Client: The target is an ArsR family transcriptional regulator from Acetobacteraceae: MSSAVRRALLEDRRWFVLDAIAQMADRRLNADIILMILRNMGRPAGVDDIREDLEHLEREGCVTLERMNVSPGRSLWVATLTAEGLQVRDNTREVPGVALRRPL

The starting nanobody, numbered sequentially along its chain, is: QWQLVESGGGLVQAGGSLRLSCTASGFTVSTEIMGWYRQTAGNEREWVAFILRRGRTLYADSVKGRFTISRDNAKNTVYLQMNSLKPEDTAVYYCAAGDLRRLLSSSGGKYWGQGTPVTVSS

Folding the sequences together gives this model.
């Protein structure tokens, strides 16, 4: 797989991460449900992939992240979509590493 | 007050098709996450398909490629098109609405219909 194709797939996946969070009325969703949604759409991903995407999106101001203990030895990541992140999802704002238009 | 009314269930031969409808009153389907569940006797309800607030759809692995969920906002109605039906699709089908986090659990859902039975004969 070429590096250009790999980059495009990564950028598309990050757009779908934003799209998944945008589906929620409160624009807030935990990482494991984001992962389930991506897999259901036929996009292969692991938990580390989603966490890496969310950290990138946080650095770009698209989400805020909370890391919470939900049970002994288990950490939960919860993402909240920012106004800027919604603009990126809607393709009215650009950030590096996220698809510039709605992926197929 | 809210209500969900399912219709379109019935008896169909294996390989056939059926379209279920779920009409909402008391709330707008486009502002909720809507979905279909099914239940066989003696078992918990299992989710089948969801349509999310902004139109993203999700399917259980057992129905992916055969069933299609859709929404008609003008009619305040959600549909489940069921193609290539198998005897194991026999169940009572329920329409539900609510929070995705709860809807993904085996018994989640804020609003429920009363169900429409589907029987697929071999």
């Amino acid at each position: 797989m070429s590096s250009a194709v790999r980059r495009a797939l990564l950028e598309d996946r990050r757009w779908f991460v934003l799209d998944a969070i945008a589906q929620m009325a409160d624009r807030r969703l935990n990482a494991d449900i984001i992962l389930m949604i991506l897999r259901n759409m036929g996009r292969p991903a692991g938990v580390d992939d989603i966490r890496e995407d969310l950290e990138h999106l946080e650095r770009e101001g698209c989400v805020t992240l909370e890391r919470m203990n939900v049970s002994p030895g288990r950490s939960l990541w919860v993402a909240t979509l920012t106004a800027e992140g919604l603009q990126v999802r809607d393709n009215t704002r650009e950030v590096p590493g996220v698809a510039l238009r709605r992926p197929l | 007050q809210w209500q969900l009314v399912e219709s379109g269930g019935g008896l169909v031969q294996a390989g056939g098709s059926l379209r279920l409808s779920c009409t909402a009153s008391g709330f707008t389907v486009s502002t909720e996450i809507m979905g279909w569940y099914r239940q066989t006797a003696g078992n918990e309800r299992e989710w089948v398909a969801f349509i999310l607030r902004r139109g993203r759809t999700l399917y259980a692995d057992s129905v992916k490629g055969r069933f299609t969920i859709s929404r008609d906002n003008a009619k305040n109605t959600v549909y489940l098109q069921m193609n290539s039906l198998k005897p194991e699709d026999t169940a009572v089908y329920y329409c539900a609405a609510g929070d995705l986090r709860r809807l993904l659990s085996s018994s989640g859902g804020k609003y429920w219909g009363q169900g429409t039975p589907v029987t697929v004969s071999s």

Consultant: Every structure and every change in binding here is computed, not measured.

Client: True or false: R56N, in the binder's CDR2, outperforms the starting design.

Consultant: False, it is predicted to underperform. R56 forms a salt bridge with target D19 and lies against F16 and M41. Asparagine is neutral and shorter, so it probably gives up both roles, though the variant cannot be placed reliably.

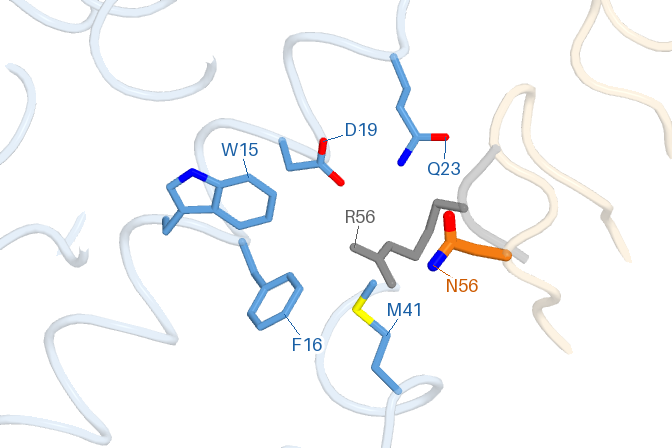
R56N near target W15, F16, D19, Q23 and M41, with the old side chain gray, the new one orange and target residues blue. Each close-up shows one of several predicted models, with close polar atoms joined by dashes; some don't hold up in repeat predictions, and the text doesn't count them.

Client: Give a verdict on L58T, also in CDR2: tighter, looser or the same?

Consultant: Far looser, by prediction. L58 rests on target I37 and N40. No dependable structure emerges for the variant, but a smaller, more polar threonine plausibly covers that helical surface poorly.

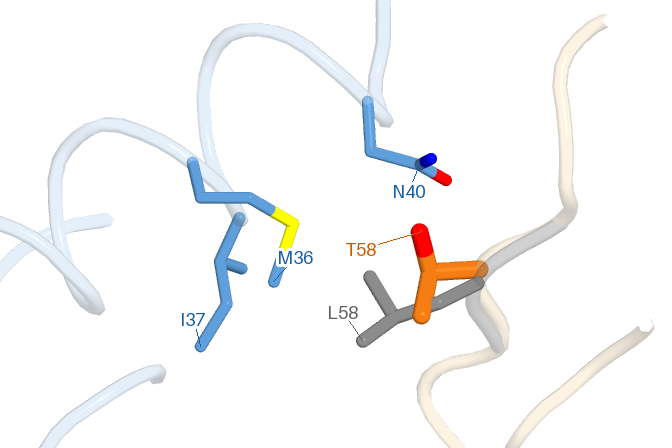
L58T, laid onto the earlier design's pose, near target M36, I37 and N40.

Client: Does R56W impair binding?

Consultant: No, predicted binding stays about level. Tryptophan spreads over target F16, D19, A20, I37 and M41, while binder R54 switches its salt bridge from target D90 to D19 and loses a backbone hydrogen bond to Q23. Broader packing may offset the lost polar contacts. R56 stays.

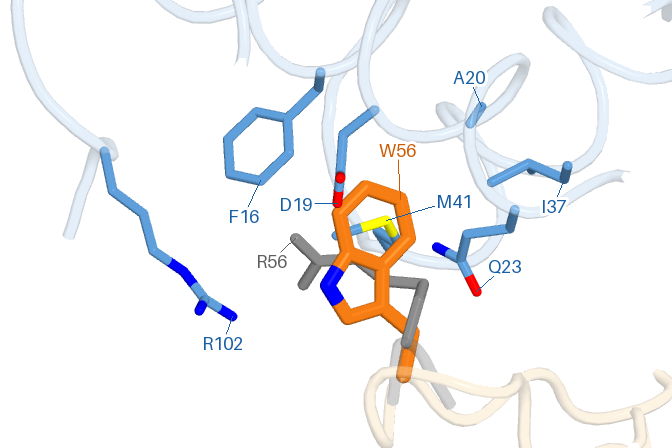
R56W near target F16, D19, A20, I37 and M41.

Client: Is the interaction likely to be reinforced by L104S, in CDR3?

Consultant: No, it is predicted to be badly undermined. L104 sits on target I33 and M36, both hydrophobic. The variant's placement is uncertain, but small, polar serine presumably cannot bury them as leucine does.

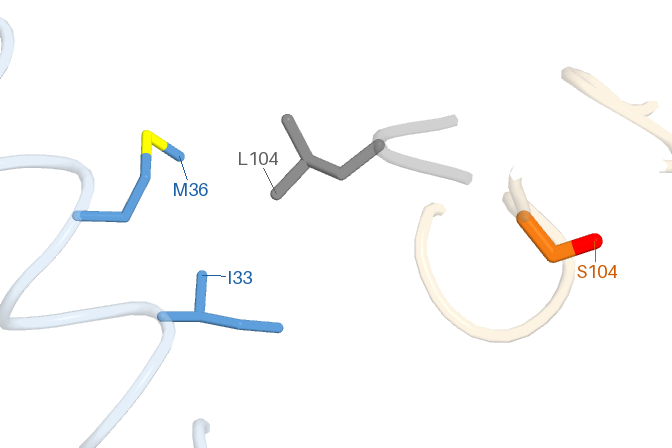
L104S, laid onto the earlier design's pose, near target I33 and M36.

Client: Does R56I favour or disfavour binding?

Consultant: It strongly favours predicted binding. Isoleucine gives up the salt bridge and the contact with target F16, and nestles against D19, Q23, I37 and M41. A compact, branched hydrophobe apparently suits this spot between helices better than a long, charged side chain. The R56I variant becomes the working design.

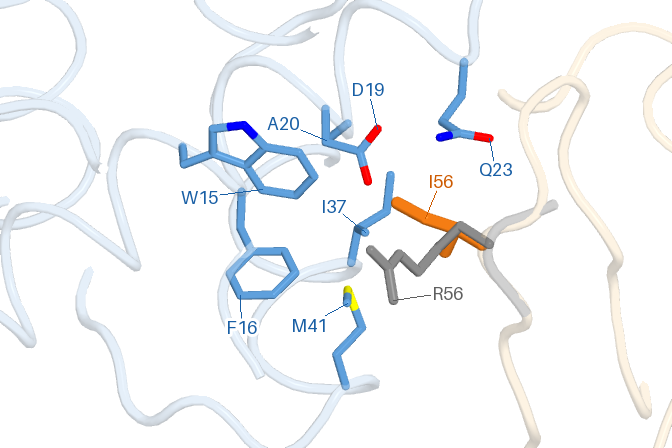
R56I near target F16, D19, Q23, I37 and M41.

Client: Tell me whether L104V tends to improve or spoil binding.

Consultant: It spoils modelled binding considerably. Valine still touches target I33 and M36, but binder G55 loses its backbone hydrogen bond to target Q23, and binder I56 leaves D19. The shorter side chain may keep its partners only by shifting the nanobody.

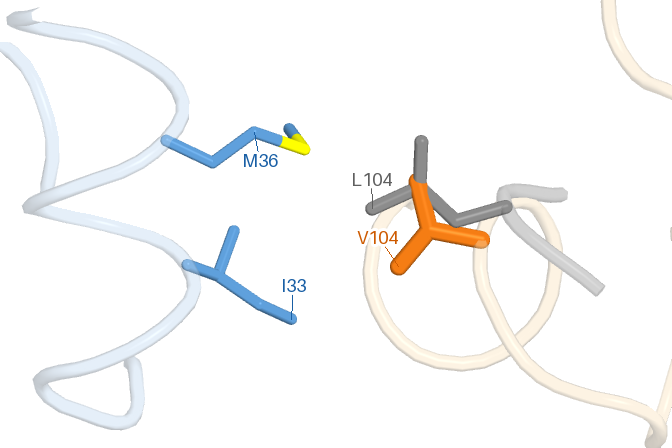
L104V near target I33 and M36.

Client: True or false: I33V, in the binder's CDR1, outperforms the working design.

Consultant: True, it is predicted to bind better. The binder's I33 touches target M24, whereas valine has no consistent target contact, so the contacts do not explain the gain. The working design now carries I33V/R56I.

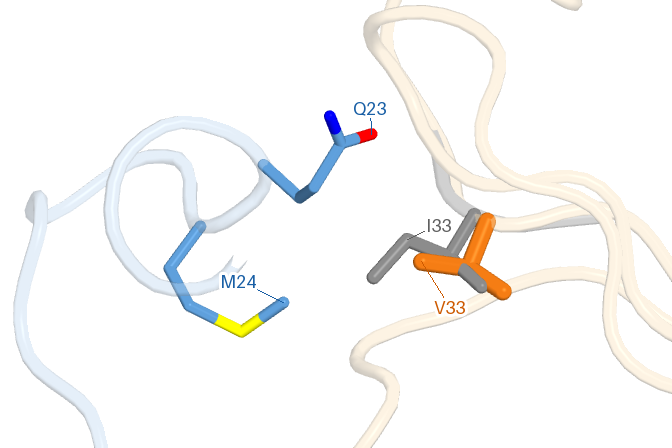
Binder I33V near target Q23 and M24.

Client: What is the verdict on L58I: tighter, looser or the same?

Consultant: About the same, as computed. Isoleucine keeps the contact with target N40 and trades I37 for M36, seemingly an even exchange between hydrophobes of equal size. The working design keeps L58.

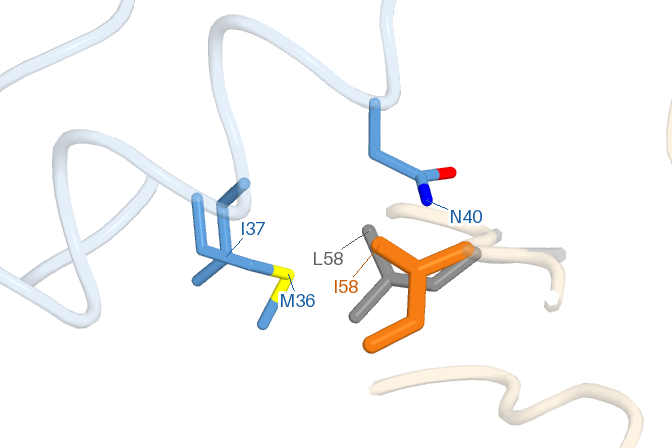
L58I near target M36, I37 and N40.

Client: Does L52G, in CDR2, impair binding?

Consultant: Yes, predicted binding is severely impaired. L52 presses against target Q23, which glycine only grazes, and binder I56 loses target D19 and I37. Removing the side chain may loosen the loop that holds I56 in place, at a cost that new contacts with target M24 do not repay.

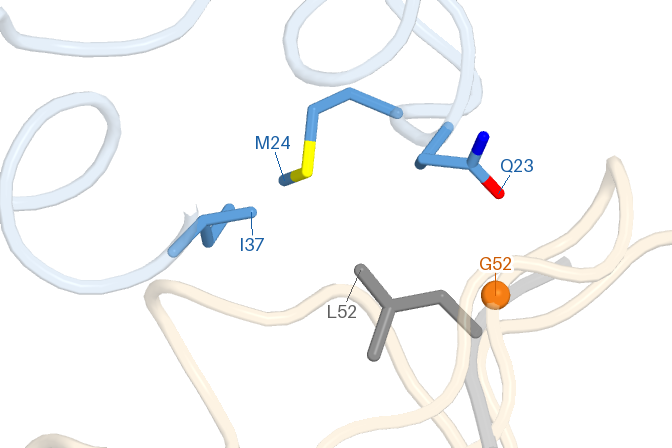
L52G near target Q23, M24 and I37.

Client: Is I56P likely to reinforce the interaction?

Consultant: No, it is expected to undermine it greatly. Isoleucine's packing gives way to glancing contacts with target D19, M41 and R102, and binder R53 and R54 lose hydrogen bonds to target M24 and Q23, respectively. Proline's ring constrains the backbone and may distort CDR2.

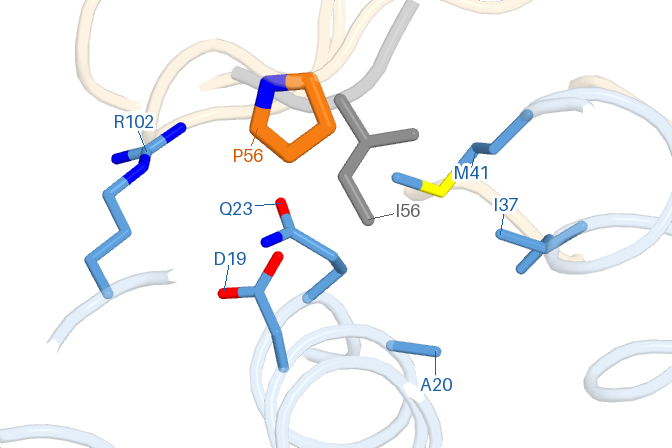
I56P near target D19, Q23, I37, M41 and R102.

Client: Comment on whether I56W favours or disfavours binding.

Consultant: It heavily disfavours predicted binding. Tryptophan meets target F16 and M41 and hydrogen bonds to D19, but lacks isoleucine's contacts with Q23 and I37. Binder R53 and G55 also lose hydrogen bonds, suggesting that the bulky ring displaces the loop. Tryptophan ties with arginine, but isoleucine sets a higher bar.

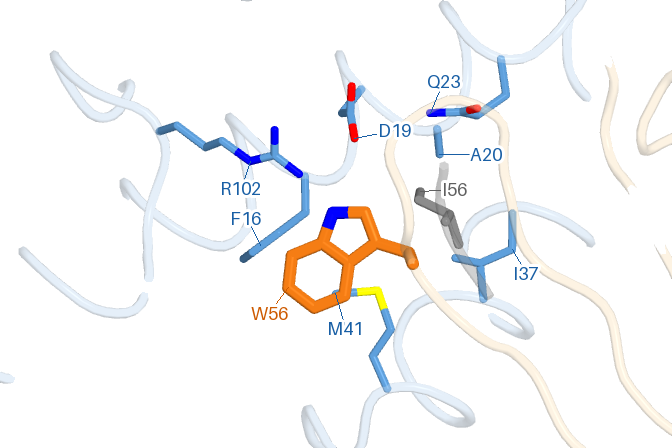
I56W near target F16, D19, Q23, I37 and M41.

Client: Does the CDR2 substitution R53H tend to improve or spoil binding?

Consultant: It tends to spoil it in the predictions. R53 hydrogen bonds to the backbone of target Q23 and M24 and leans on A25, where a helix runs into a loop. Histidine merely rests against Q23, probably lacking the reach to make those bonds.

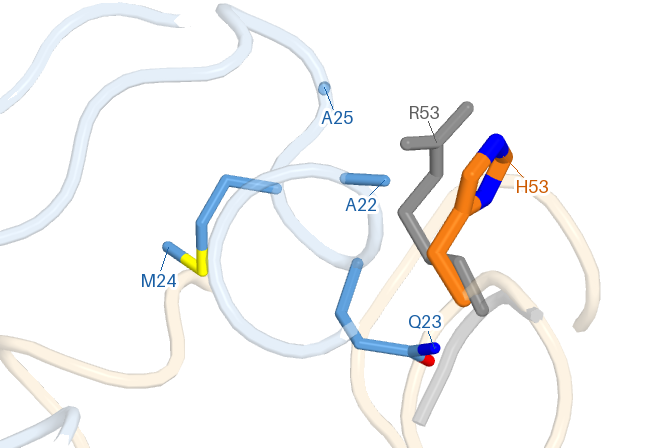
R53H near target A22, Q23, M24 and A25.

Client: True or false: L104Y outperforms the working design.

Consultant: False, it is predicted to fall far short. Tyrosine keeps target M36 but loses target I33, and binder R101 loses its hydrogen bond to the backbone of target R28. Although binder L100 picks up target I33, the large ring seems to fit poorly.

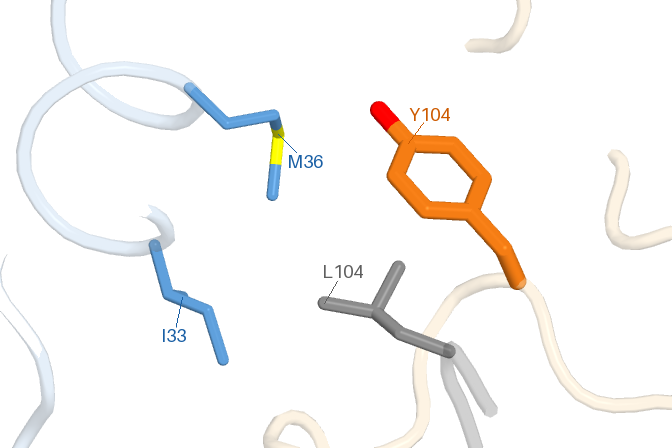
L104Y near target I33 and M36.

Client: Tighter, looser or the same with L100V, in CDR3?

Consultant: Much looser, as modelled. Both side chains touch target M24, but with valine, binder R101 loses its bond to target R28 and binder L104 comes away from target I33. Leucine may help position the rest of CDR3.

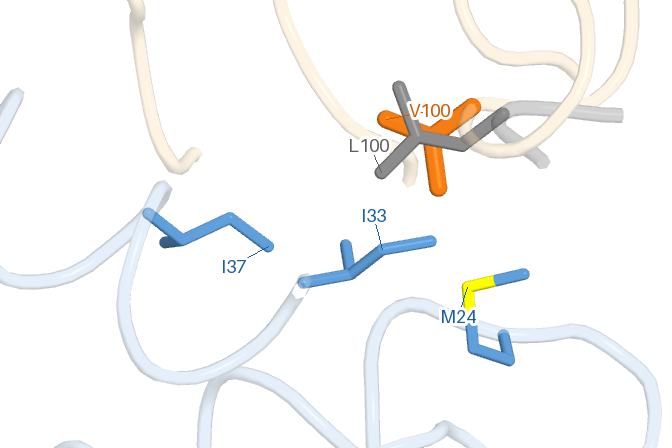
L100V near target M24, I33 and I37.

Client: Does R53Y impair binding?

Consultant: Yes, predicted binding drops sharply. Tyrosine lies against target Q23, without arginine's hydrogen bonds to the target backbone or its contact with A25. A rigid ring with a hydroxyl appears to be a poor replacement for a flexible, charged donor.

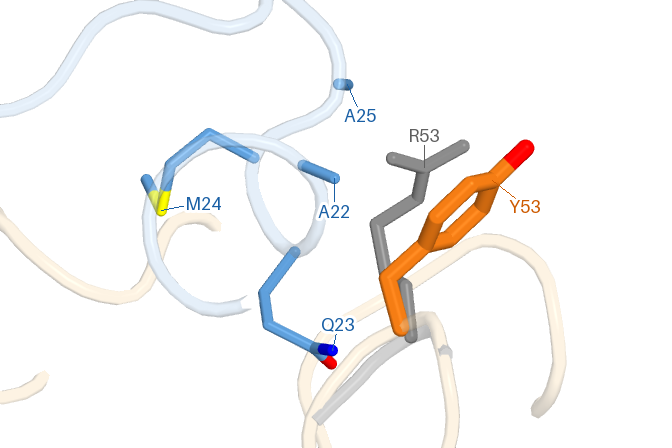
R53Y near target A22, Q23, M24 and A25.

Client: Is the interaction likely to be reinforced by R101D, in CDR3?

Consultant: No, the prediction is a large loss. R101 forms a salt bridge with target D26, hydrogen bonds to the backbone of R28 and lies along L29 and I33. Aspartate only brushes target I33. It is much shorter, and its negative charge may be repelled by D26.

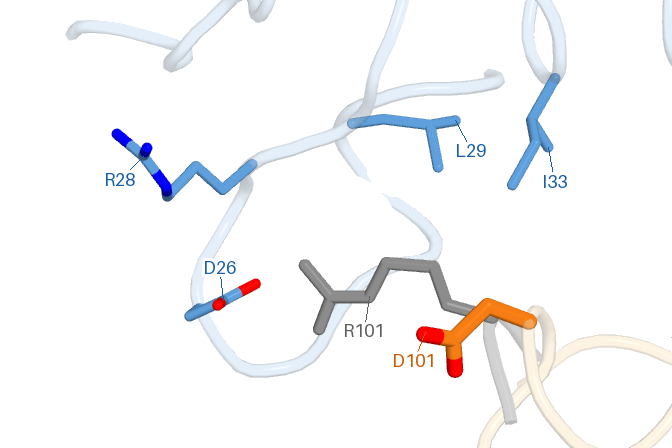
R101D near target D26, R28, L29 and I33.

Client: Does R101G favour or disfavour binding?

Consultant: It strongly disfavours computed binding. The variant has no trustworthy placement, but glycine has no side chain to pair with target D26 or cover L29 and I33. This suggests that losing arginine is costly even without reversing the charge.

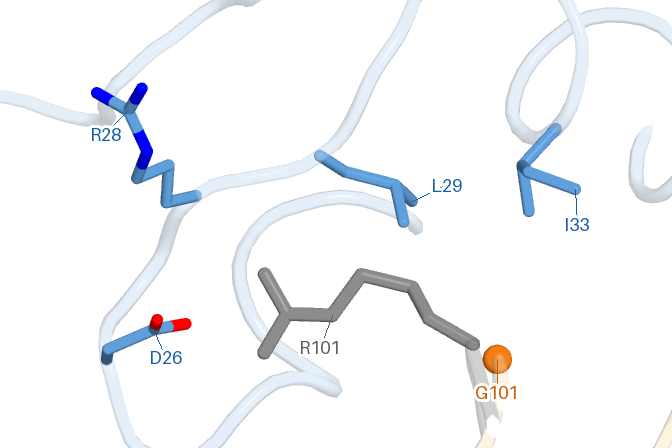
R101G near target D26, R28, L29 and I33.

Client: Tell me whether L52W tends to improve or spoil binding.

Consultant: It is predicted to spoil it badly. Tryptophan may be too large for the space leucine occupies beside target Q23, though without a reliable structure for the variant, that remains an inference.

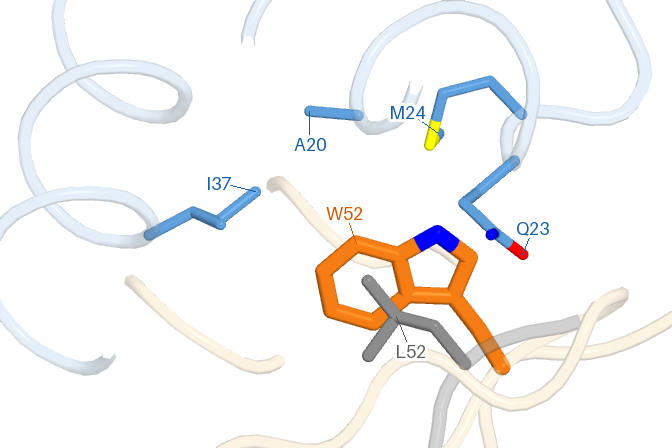
L52W near target A20, Q23, M24 and I37.

Client: True or false: R53W outperforms the working design.

Consultant: False, its expected binding is far weaker. W53 contacts target Q23 and has a backbone hydrogen bond with it, but loses arginine's hold on M24 and A25. Binder R101 also loses its bond to target R28. Ring packing again seems unable to replace arginine's interactions.

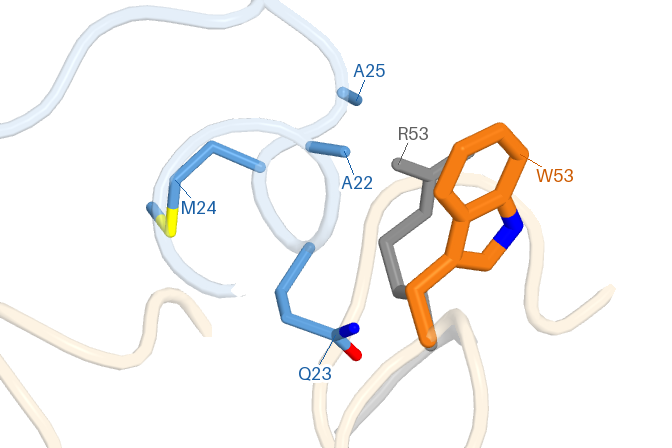
R53W near target A22, Q23, M24 and A25.

Client: Which design is best overall?

Consultant: The I33V/R56I variant, predicted to bind far better than the starting design: QWQLVESGGGLVQAGGSLRLSCTASGFTVSTEVMGWYRQTAGNEREWVAFILRRGITLYADSVKGRFTISRDNAKNTVYLQMNSLKPEDTAVYYCAAGDLRRLLSSSGGKYWGQGTPVTVSS

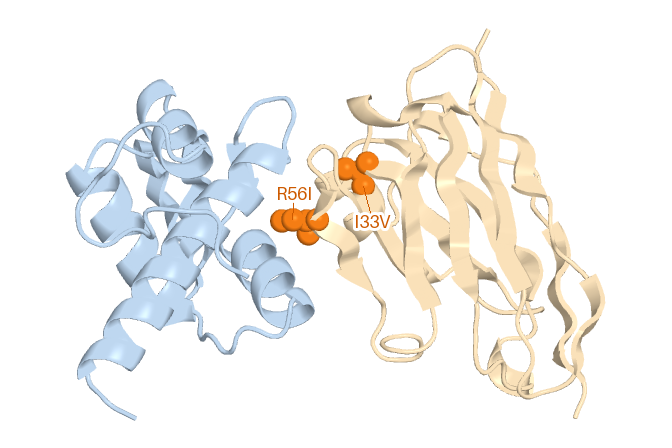
The final complex, with the target pale blue, the binder pale orange and binder V33 and I56 as orange spheres.

Client: What does this target want from a binder?

Consultant: The predictions favour an interface carried by CDR2 and CDR3, with medium-sized hydrophobes doing much of the packing. Isoleucine suits binder position 56, against target D19, Q23, I37 and M41. Leucine suits 52 against target Q23, 100 against M24, and 104 against I33 and M36. Position 58 accepts leucine or isoleucine beside target N40. In CDR1, valine is preferred at 33, for reasons the contacts leave open.

They also favour arginine at binder 53, bonding to the backbone of target Q23 and M24, and at 101, pairing with target D26. Binder R54 adds a salt bridge to target D90, G55 a hydrogen bond to Q23, and Y59 and K64 hydrogen bonds to N40, though no variant tests those positions.

The predictions argue against aromatic rings at 52, 53 and 104, against shortening the interface leucines, against aspartate or glycine at 101, and against trading I56 for asparagine, proline or tryptophan. Size and shape appear to matter as much as hydrophobicity, since a side chain can keep its own contacts and still cost its neighbours theirs.